# Antibody contacts on a heavy-metal-associated domain

The surface covered by this antibody Fv centred on a cysteine-bearing loop and the start of the helix that follows it. A neighbouring loop flanked it on one side, and the end of a second helix on the other. The target was a heavy-metal-associated domain-containing protein from Methanosarcinaceae.

Target sequence: MTEDTIRIEGMACGHCQATVDKAIKSVNGVQDVNVDLENKQATVTYDPATASLDEIKSAVSNAGYTVVE

Starting Fv: VH: EVQLQQSGPELVKPGASVKISCKASGYTFTNSRINWMKQSPEKSLEWIGEIGSGNGIRTDNQKFKAKATLTVDKSSSTAYMQLKSLTSEDSAVYYCARISMDYWGQGTSVTVSS VL: DIVLTQSPASLAVSLGQRATISCRASESLLYKNNNFLQWYQQKPGQPPKVLIYAAKLLQSGVPARFSGSGSGTDFSLNIHPVEEDDIAMYFCQQDKDDVYTFGGGTKLEIK

Modelled complex:
């Protein structure tokens, strides 16, 4: 298992935490997600043989938020 | 650049219907949600509902369920709100906004004249 | 529906002073250590703009002179120092319930 943190802009709502959490968890191979509204980031634990960081970032972008590179 | 471009102002007679469009650009529309708000001339804001851009599933404010129909067209990245059986109480500025309400359309004025 | 009551309806503040706007919810907006309350600014002819989300968190690009405080049912927006650019309507909004609701608004003027 690998743990990575991605920076996310556009989380300007109370319910944004749950929305981003759900989007990341929909990626096959993701085990755990911690969305931090205050620090504008998500910490993701995933199996690198099954999921990639690029897939996780794409799931966030597809949910309508901006991943900061 | 994220943008929500709404259709232009509407002047209509009582009993008519209008369909307001909200065209999204600068972000991935298909897995997001669009919110709709009404702002009356006295500035009060009311949430009308939310629609999933990809799945078309609505969450409605019950107050507006009979008045407003929300739809999406994924191929044009456009959300729509149809208002029916218009009365003077429906005269307002209507806004769309994306999921976090961090970007709002410019507003569409609807005026129902007797 | 959760009712949000803003006070005052209008206030006038001198440039450089502190403005405080209150929002009270008819039921707690706190759930799992997160307060489901936003603050918006609306200038004439423009859509609302989010300033503060989750009660206390500053939106990207918003000046640090805006701050939010409170938890549960009682919340405040603080503007210090007040600048000419701050003349606007201010709204609180909750997103805890299935039906989002807004406060009645507060008009800020410079005296």
């Amino acid at each position: 298992m690998t743990e990575d943190t991605i920076r996310i802009e556009g989380m300007a709502c109370g319910h944004c935490q749950a929305t981003v959490d759900k989007a990341i968890k929909s990626v096959n191979g993701v085990q755990d997600v911690n969305v931090d509204l205050e620090n504008k980031q998500a910490t993701v634990t995933y199996d690198p043989a099954t999921a990639s960081l690029d897939e996780i970032k794409s799931a966030v972008s597809n949910a309508g938020y901006t991943v900061v590179e | 650049e994220v943008q929500l471009q709404q259709s232009g102002p509407e002047l209509v007679k009582p009993g008519a219907s209008v369909k307001i469009s909200c065209k999204a650009s600068g972000y991935t529309f298909t897995n997001s949600r669009i919110n709709w708000m009404k702002q009356s001339p006295e500035k009060s804001l009311e949430w009308i509902g939310e629609i999933g851009s990809g799945n078309g599933i609505r969450t409605d404010n019950q107050k507006f369920k009979a008045k407003a129909t929300l739809t999406v067209d994924k191929s044009s990245s456009t959300a729509y709100m149809q208002l029916k059986s218009l009365t003077s109480e429906d005269s307002a500025v209507y806004y769309c906004a994306r999921i976090s309400m961090d970007y709002w359309g410019q507003g569409t004025s609807v005026t129902v004249s007797s | 529906d959760i009712v949000l009551t803003q006070s005052p309806a209008s206030l006038a503040v001198s440039l450089g002073q502190r403005a405080t706007i209150s929002c009270r919810a008819s039921e707690s907006l706190l759930y799992k250590n997160n307060n489901f309350l936003q603050w918006y600014q609306q200038k004439p002819g423009q859509p609302p703009k989010v300033l503060i989300y989750a009660a206390k968190l500053l939106q990207s690009g918003v000046p640090a002179r805006f701050s939010g405080s409170g938890s549960g049912t009682d919340f405040s927006l603080n503007i210090h120092p007040v600048e000419e650019d701050d003349i606007a309507m201010y709204f609180c909004q909750q997103d805890k319930d299935d039906v989002y609701t807004f406060g009645g608004g507060t008009k800020l003027e410079i005296k």

Every structure and every verdict on binding came from prediction, not measurement. Binder residues are marked HC (heavy chain) or LC (light chain), and numbering runs sequentially along each chain.

## The cysteine loop and its flanks

The first variant combined HC S32A, HC S100L and LC Y53E. HC S32 had grazed target N62 to G64, while HC S100 hydrogen-bonded to the target G10 backbone and lay against A12 and C13. LC Y53 had covered target M11 and A12 and bonded to the L37 backbone. When it came to these swaps, predicted binding got worse. No reliable pose emerged, but losing two hydrogen-bonding hydroxyls was a plausible cause.

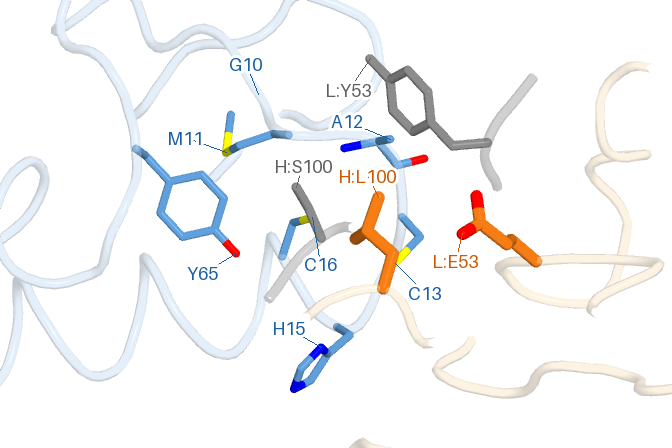
HC S100L and LC Y53E near target G10 to C13, with old side chains gray, new ones orange and target residues blue. These views use one predicted model apiece and draw its polar contacts as dashes; a bond that most other predictions lack is treated as absent in the text.

Next came HC Y27N, HC I99Y and LC D95W. HC Y27 had brushed target G64, and HC I99 had rested on target Y65 with a backbone bond to H15. LC D95 had bonded to the target G14 and H15 backbones and the H15 side chain. The predicted interface was likely worse than that of the parent sequence. The pose was uncertain, though tryptophan probably could not replace an aspartate accepting hydrogen bonds at a helix start.

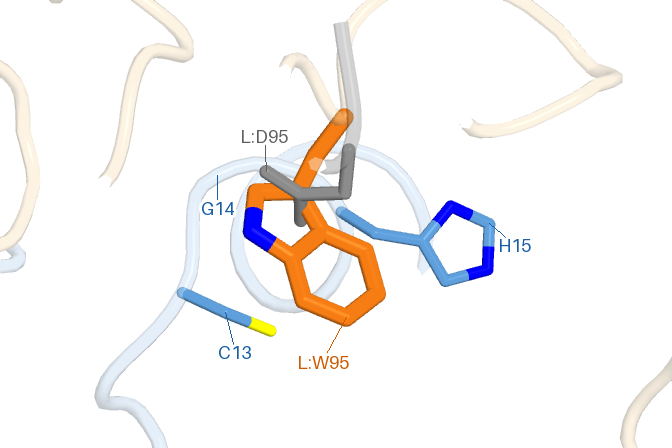
LC D95W beside target C13, G14 and H15.

HC S32I and LC Y53R replaced the serine near target N62 to G64 and the tyrosine on target M11, A12 and L37. The modelling suggested looser binding than for the parent sequence. No dependable pose resulted, but a charged side chain may have suited that nonpolar patch poorly.

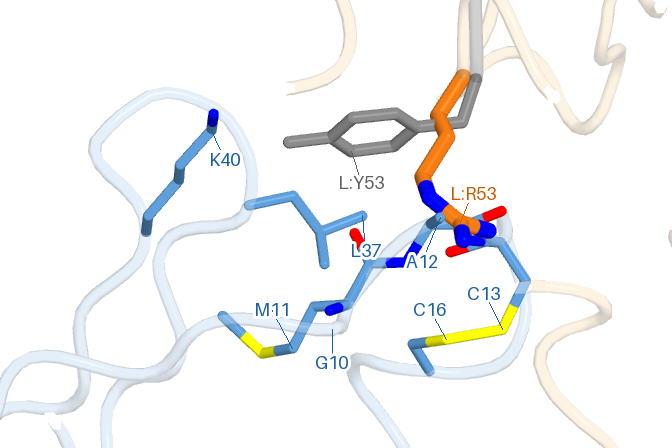
LC Y53R laid onto the earlier pose, near target M11, A12 and L37.

HC T28H changed a residue resting on target N62, and LC D95Q changed the aspartate holding target G14 and H15. Introducing them gave essentially no shift in predicted binding, and neither was kept. The Fv moved, leaving HC H28 grazing target T66, while LC Q95 met target C13 and bonded backbone to backbone with G14. New packing of LC F36 on target C13 and L37 may have offset contacts lost elsewhere.

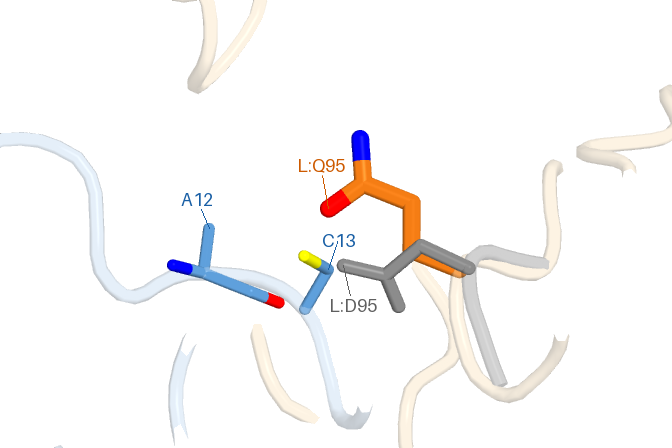
LC D95Q near target A12 and C13, with the old binder laid onto the new pose.

HC I99S shortened the residue on target Y65 and H15, and LC Q38Y replaced a glutamine that touched target C13 and bonded to the G14 backbone. With this pair, computed binding got worse. Without a trustworthy pose, lost nonpolar contact and crowding at the loop remained only possibilities.

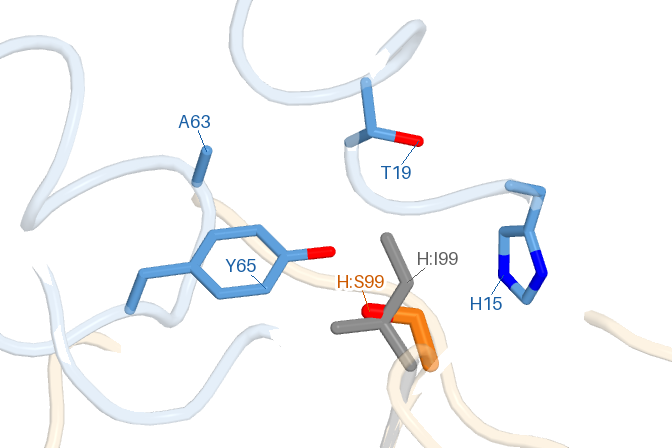
HC I99S laid onto the earlier pose, near target H15 and Y65.

HC S32M enlarged the serine skimming target N62 to G64, while LC L57E replaced a leucine lying on target L37 and E38. The computed interface was likely poorer than that of the parent sequence. The pose was unresolved, although repulsion between the new glutamate and target E38 would fit.

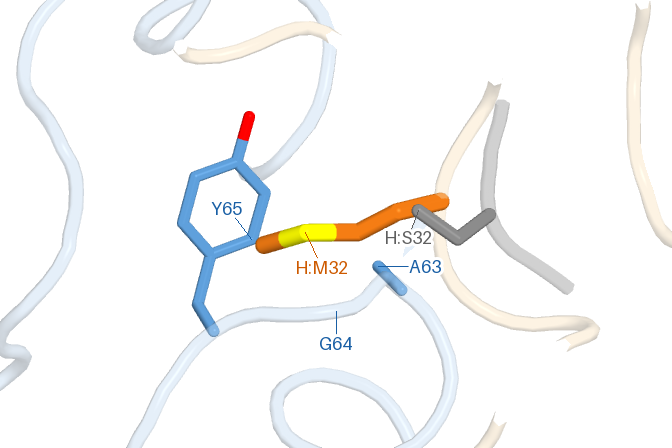
HC S32M laid onto the earlier pose, near target A63, G64 and Y65.

Another variant joined HC N31H, LC Q38R and LC L58V. HC N31 had brushed target N62 and A63, LC Q38 had held target C13 and G14, and LC L58 had just reached target K40. The modelled complex suggested about the same binding, so the parent sequence stayed. In a shifted pose, HC H31 lay on target S61 and made backbone bonds to Y65 and T66, while LC R38 only skimmed the loop and LC V58 lost contact. HC gains may have balanced LC losses.

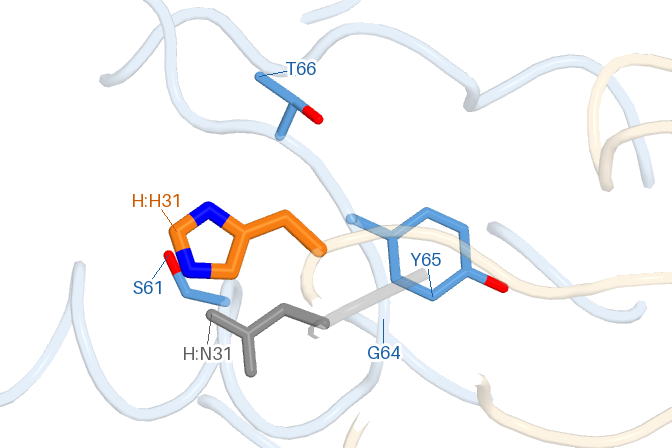
HC N31H near target S61, Y65 and T66, with the old binder laid onto the new pose.

HC T28Q, LC L57E and LC D95Y altered the contacts with target N62, with L37 and E38, and with G14 and H15, respectively. Introducing them brought a decline in predicted binding. No firm pose was found, but this variant again put an acid near target E38 and a bulky ring at the helix start, either of which could have hurt.

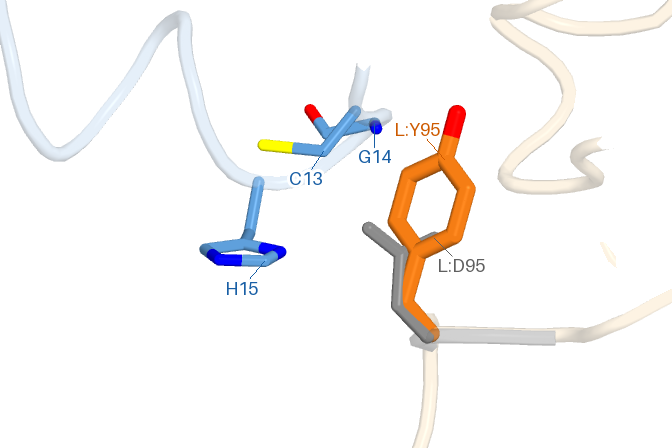
LC D95Y laid onto the earlier pose, beside target C13, G14 and H15.

## CDR-H2 and CDR-L2

HC N55P and HC I57E changed two CDR-H2 residues that had no lasting contact with the target. When it came to this pair, predicted binding got better, and the variant became the parent sequence. Neither new residue made steady contact either, so the contacts did not explain the gain.

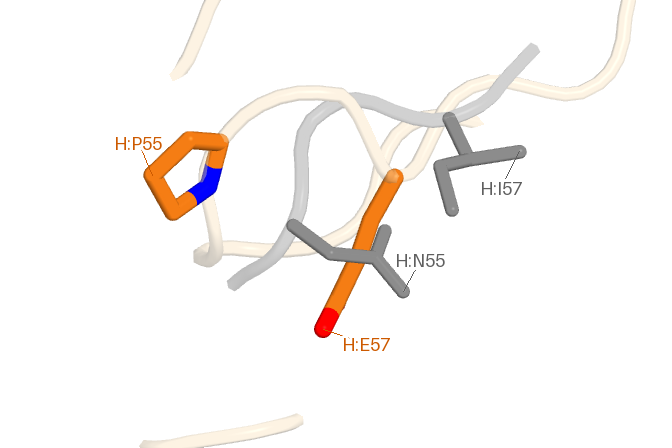
HC N55P and HC I57E, with no target residue close enough to be drawn.

LC Y53K replaced the framework tyrosine on target A12 and the L37 backbone, and LC L57V shortened the leucine on target L37 and E38. The predicted interface was likely far worse than that of the parent sequence, with no reliable pose. Glutamate, arginine and lysine at LC 53 had now all accompanied losses, suggesting that the ring mattered, although none was tested alone.

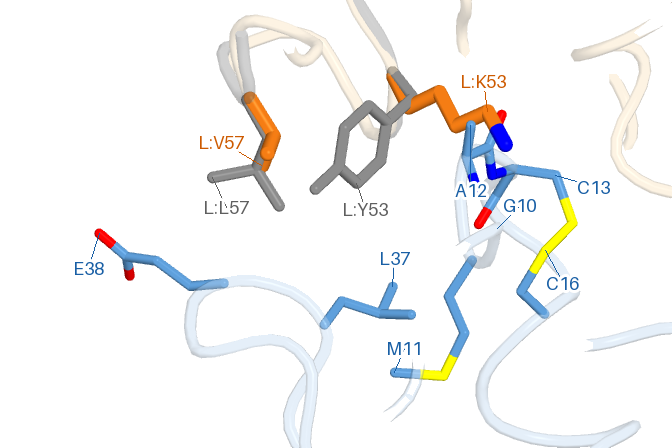
LC Y53K and LC L57V laid onto the earlier pose, near target A12, L37 and E38.

## CDR-H1 and the end of the second helix

HC F29S and HC G56V also changed residues without steady target contacts. The modelled complex suggested tighter binding, and both swaps were carried forward. HC S29 bonded to the target S61 backbone and lay against G64, while HC V56 brushed target N62. HC T28 and HC T30 gained bonds to target T66 and S61, respectively, though HC S32 lost one to N62. Removing the phenyl ring may have let CDR-H1 settle against the helix end, but the swaps were not separated.

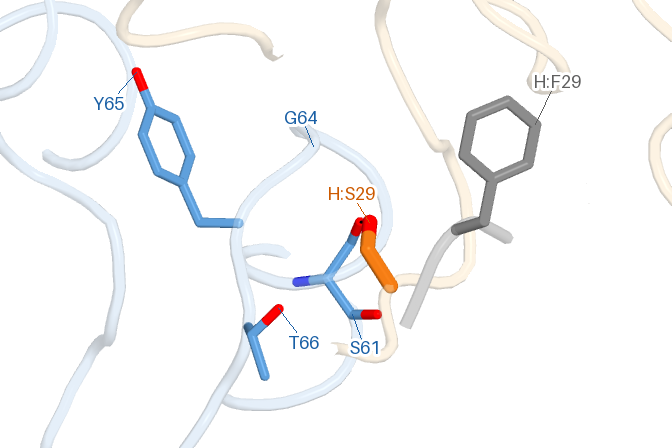
HC F29S near target S61 and G64 to T66, with the old binder laid onto the new pose.

HC T30A removed a threonine hydrogen-bonded to target S61 and N62, and HC S100R replaced the serine against target G10, A12 and C13. Introducing them produced a large decline in predicted binding. No pose was dependable, but both sites probably suited small hydroxyl side chains, consistent with the earlier loss involving HC S100L.

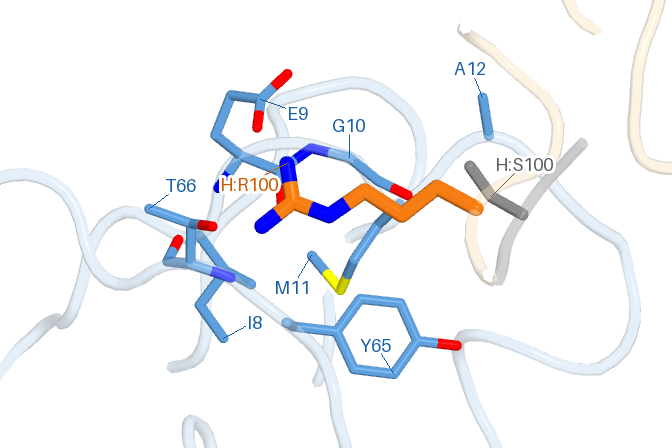
HC S100R laid onto the earlier pose, near target E9 to A12 and Y65.

HC T28K, HC S29V and HC R33Y replaced residues hydrogen-bonded to target T66, S61 and A63, respectively. With these swaps, predicted binding got worse. HC K28 lay on target S61 and N62, but HC V29 and HC Y33 made no steady contact, and HC T30 lost bonds to target S61. The new contacts apparently did not repay the disrupted polar network.

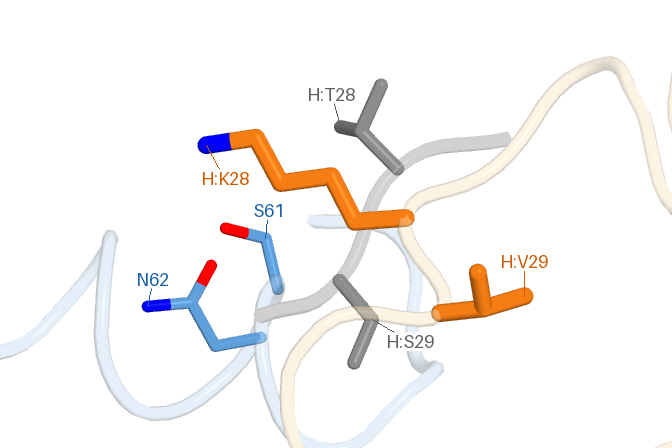
HC T28K and HC S29V near target S61 and N62, with the old binder laid onto the new pose.

## Around target H15 and the neighbouring loops

LC F36G, LC L57Y and LC Y100L came together. LC F36 had covered target G14 and H15, LC L57 had lain on target L37 and E38, and LC Y100 had touched target H15. The predicted interface was likely better than that of the parent sequence, and all three swaps were kept. LC Y57 retained the leucine's partners, LC G36 only grazed target G14, and LC L100 lost contact. Meanwhile HC E57, introduced earlier, gained hydrogen bonds to target H15 and T19. Removing two rings may have opened the histidine to this polar partner, though no single swap could be credited.

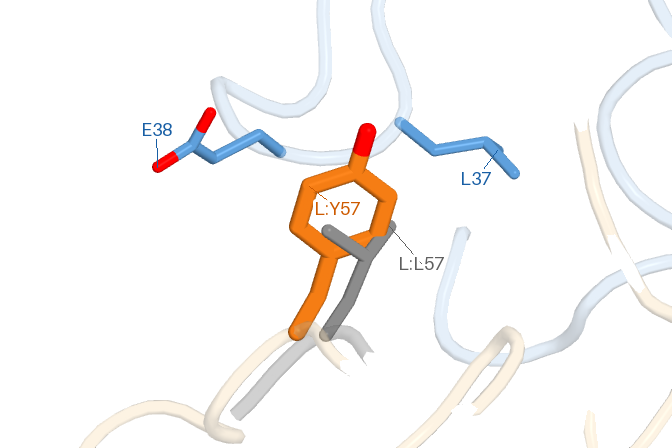
LC L57Y beside target L37 and E38.

HC R58D reversed the charge of a residue resting on target H15, and LC Y57L restored leucine against target L37 and E38. The modelled complex suggested far looser binding than for the parent sequence. HC D58 lost contact and CDR-H1 lost bonds to target S61 and T66, whereas LC L57 kept the same partners. That pointed toward the arginine's removal, without excluding a contribution from the tyrosine.

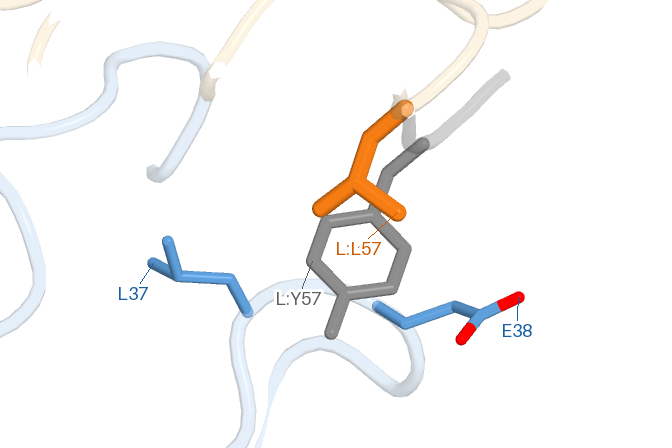
LC Y57L beside target L37 and E38.

HC I99N replaced the isoleucine on target G64 and Y65, and LC Q38M replaced the glutamine on target C13 and the G14 backbone. Introducing them gave a steep decline in computed binding. HC N99 bonded to the target G64 backbone but left Y65, LC M38 kept only target C13, and CDR-H1 lost contacts. Each site had probably received the opposite polarity to the one it favoured.

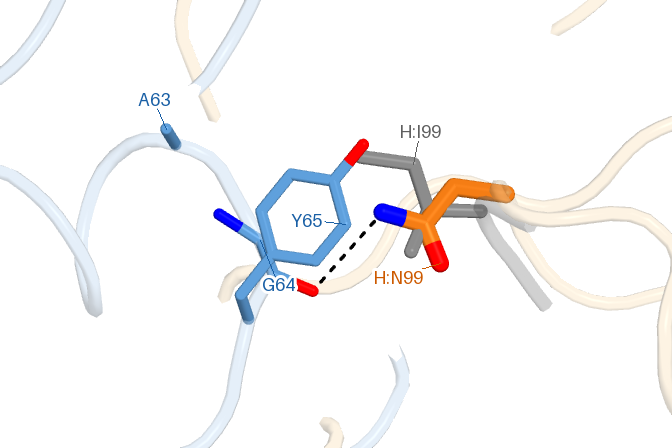
HC I99N near target A63, G64 and Y65.

HC D102F replaced an aspartate that touched target A12 and sat near the like-charged E9, while LC G36S changed the glycine skimming target G14. As for this pair, predicted binding got far worse. HC F102 lay on target A12 and C13 and LC S36 still grazed G14, but the pose shifted and CDR-H1 lost contacts with target S61, G64 and T66. That displacement may have outweighed any relief of charge repulsion.

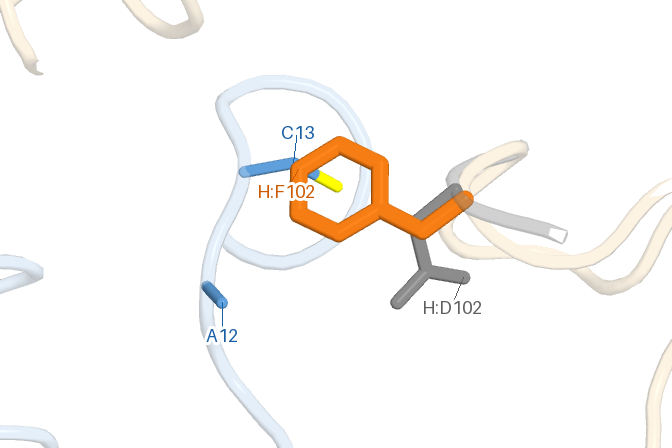
HC D102F near target A12 and C13, with the old binder laid onto the new pose.

## The interface as a whole

The best design carried HC F29S, N55P, G56V and I57E with LC F36G, L57Y and Y100L. It had a confidently modelled interface and was predicted to bind far better than the starting Fv.

Final Fv: VH: EVQLQQSGPELVKPGASVKISCKASGYTSTNSRINWMKQSPEKSLEWIGEIGSGPVERTDNQKFKAKATLTVDKSSSTAYMQLKSLTSEDSAVYYCARISMDYWGQGTSVTVSS VL: DIVLTQSPASLAVSLGQRATISCRASESLLYKNNNGLQWYQQKPGQPPKVLIYAAKYLQSGVPARFSGSGSGTDFSLNIHPVEEDDIAMYFCQQDKDDVLTFGGGTKLEIK

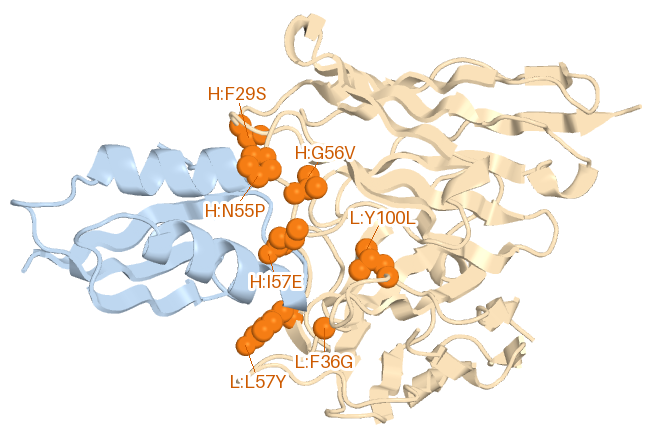
The whole final complex, with the target pale blue, the binder pale orange and side chains that differ from the start as orange spheres.

The predictions favoured polar side chains that could reach the target's exposed backbone: HC S100 at target G10, LC Q38 and LC D95 at the target's G14 helix start, and HC T30, N31 and R33 along target S61 to A63, with a small serine at HC 29. Glutamine was tolerated at LC 95 and arginine at LC 38, each with other swaps and in a shifted pose.

Around those bonds, the models favoured nonpolar HC I99 on target Y65, aromatic LC Y53 across target A12 and L37, and an uncharged, bulky LC 57 on target L37 and E38. Target H15 appeared well served by HC E57, HC R58 and LC D95, with less aromatic bulk nearby.

Because every variant combined swaps, the cautions remained inferences. The predictions disfavoured charge at LC 53, acids at LC 57 or HC 58, large side chains at HC 32 or HC 100, rings at LC 95 or HC 102, and swaps that pulled CDR-H1 away from the end of the second helix.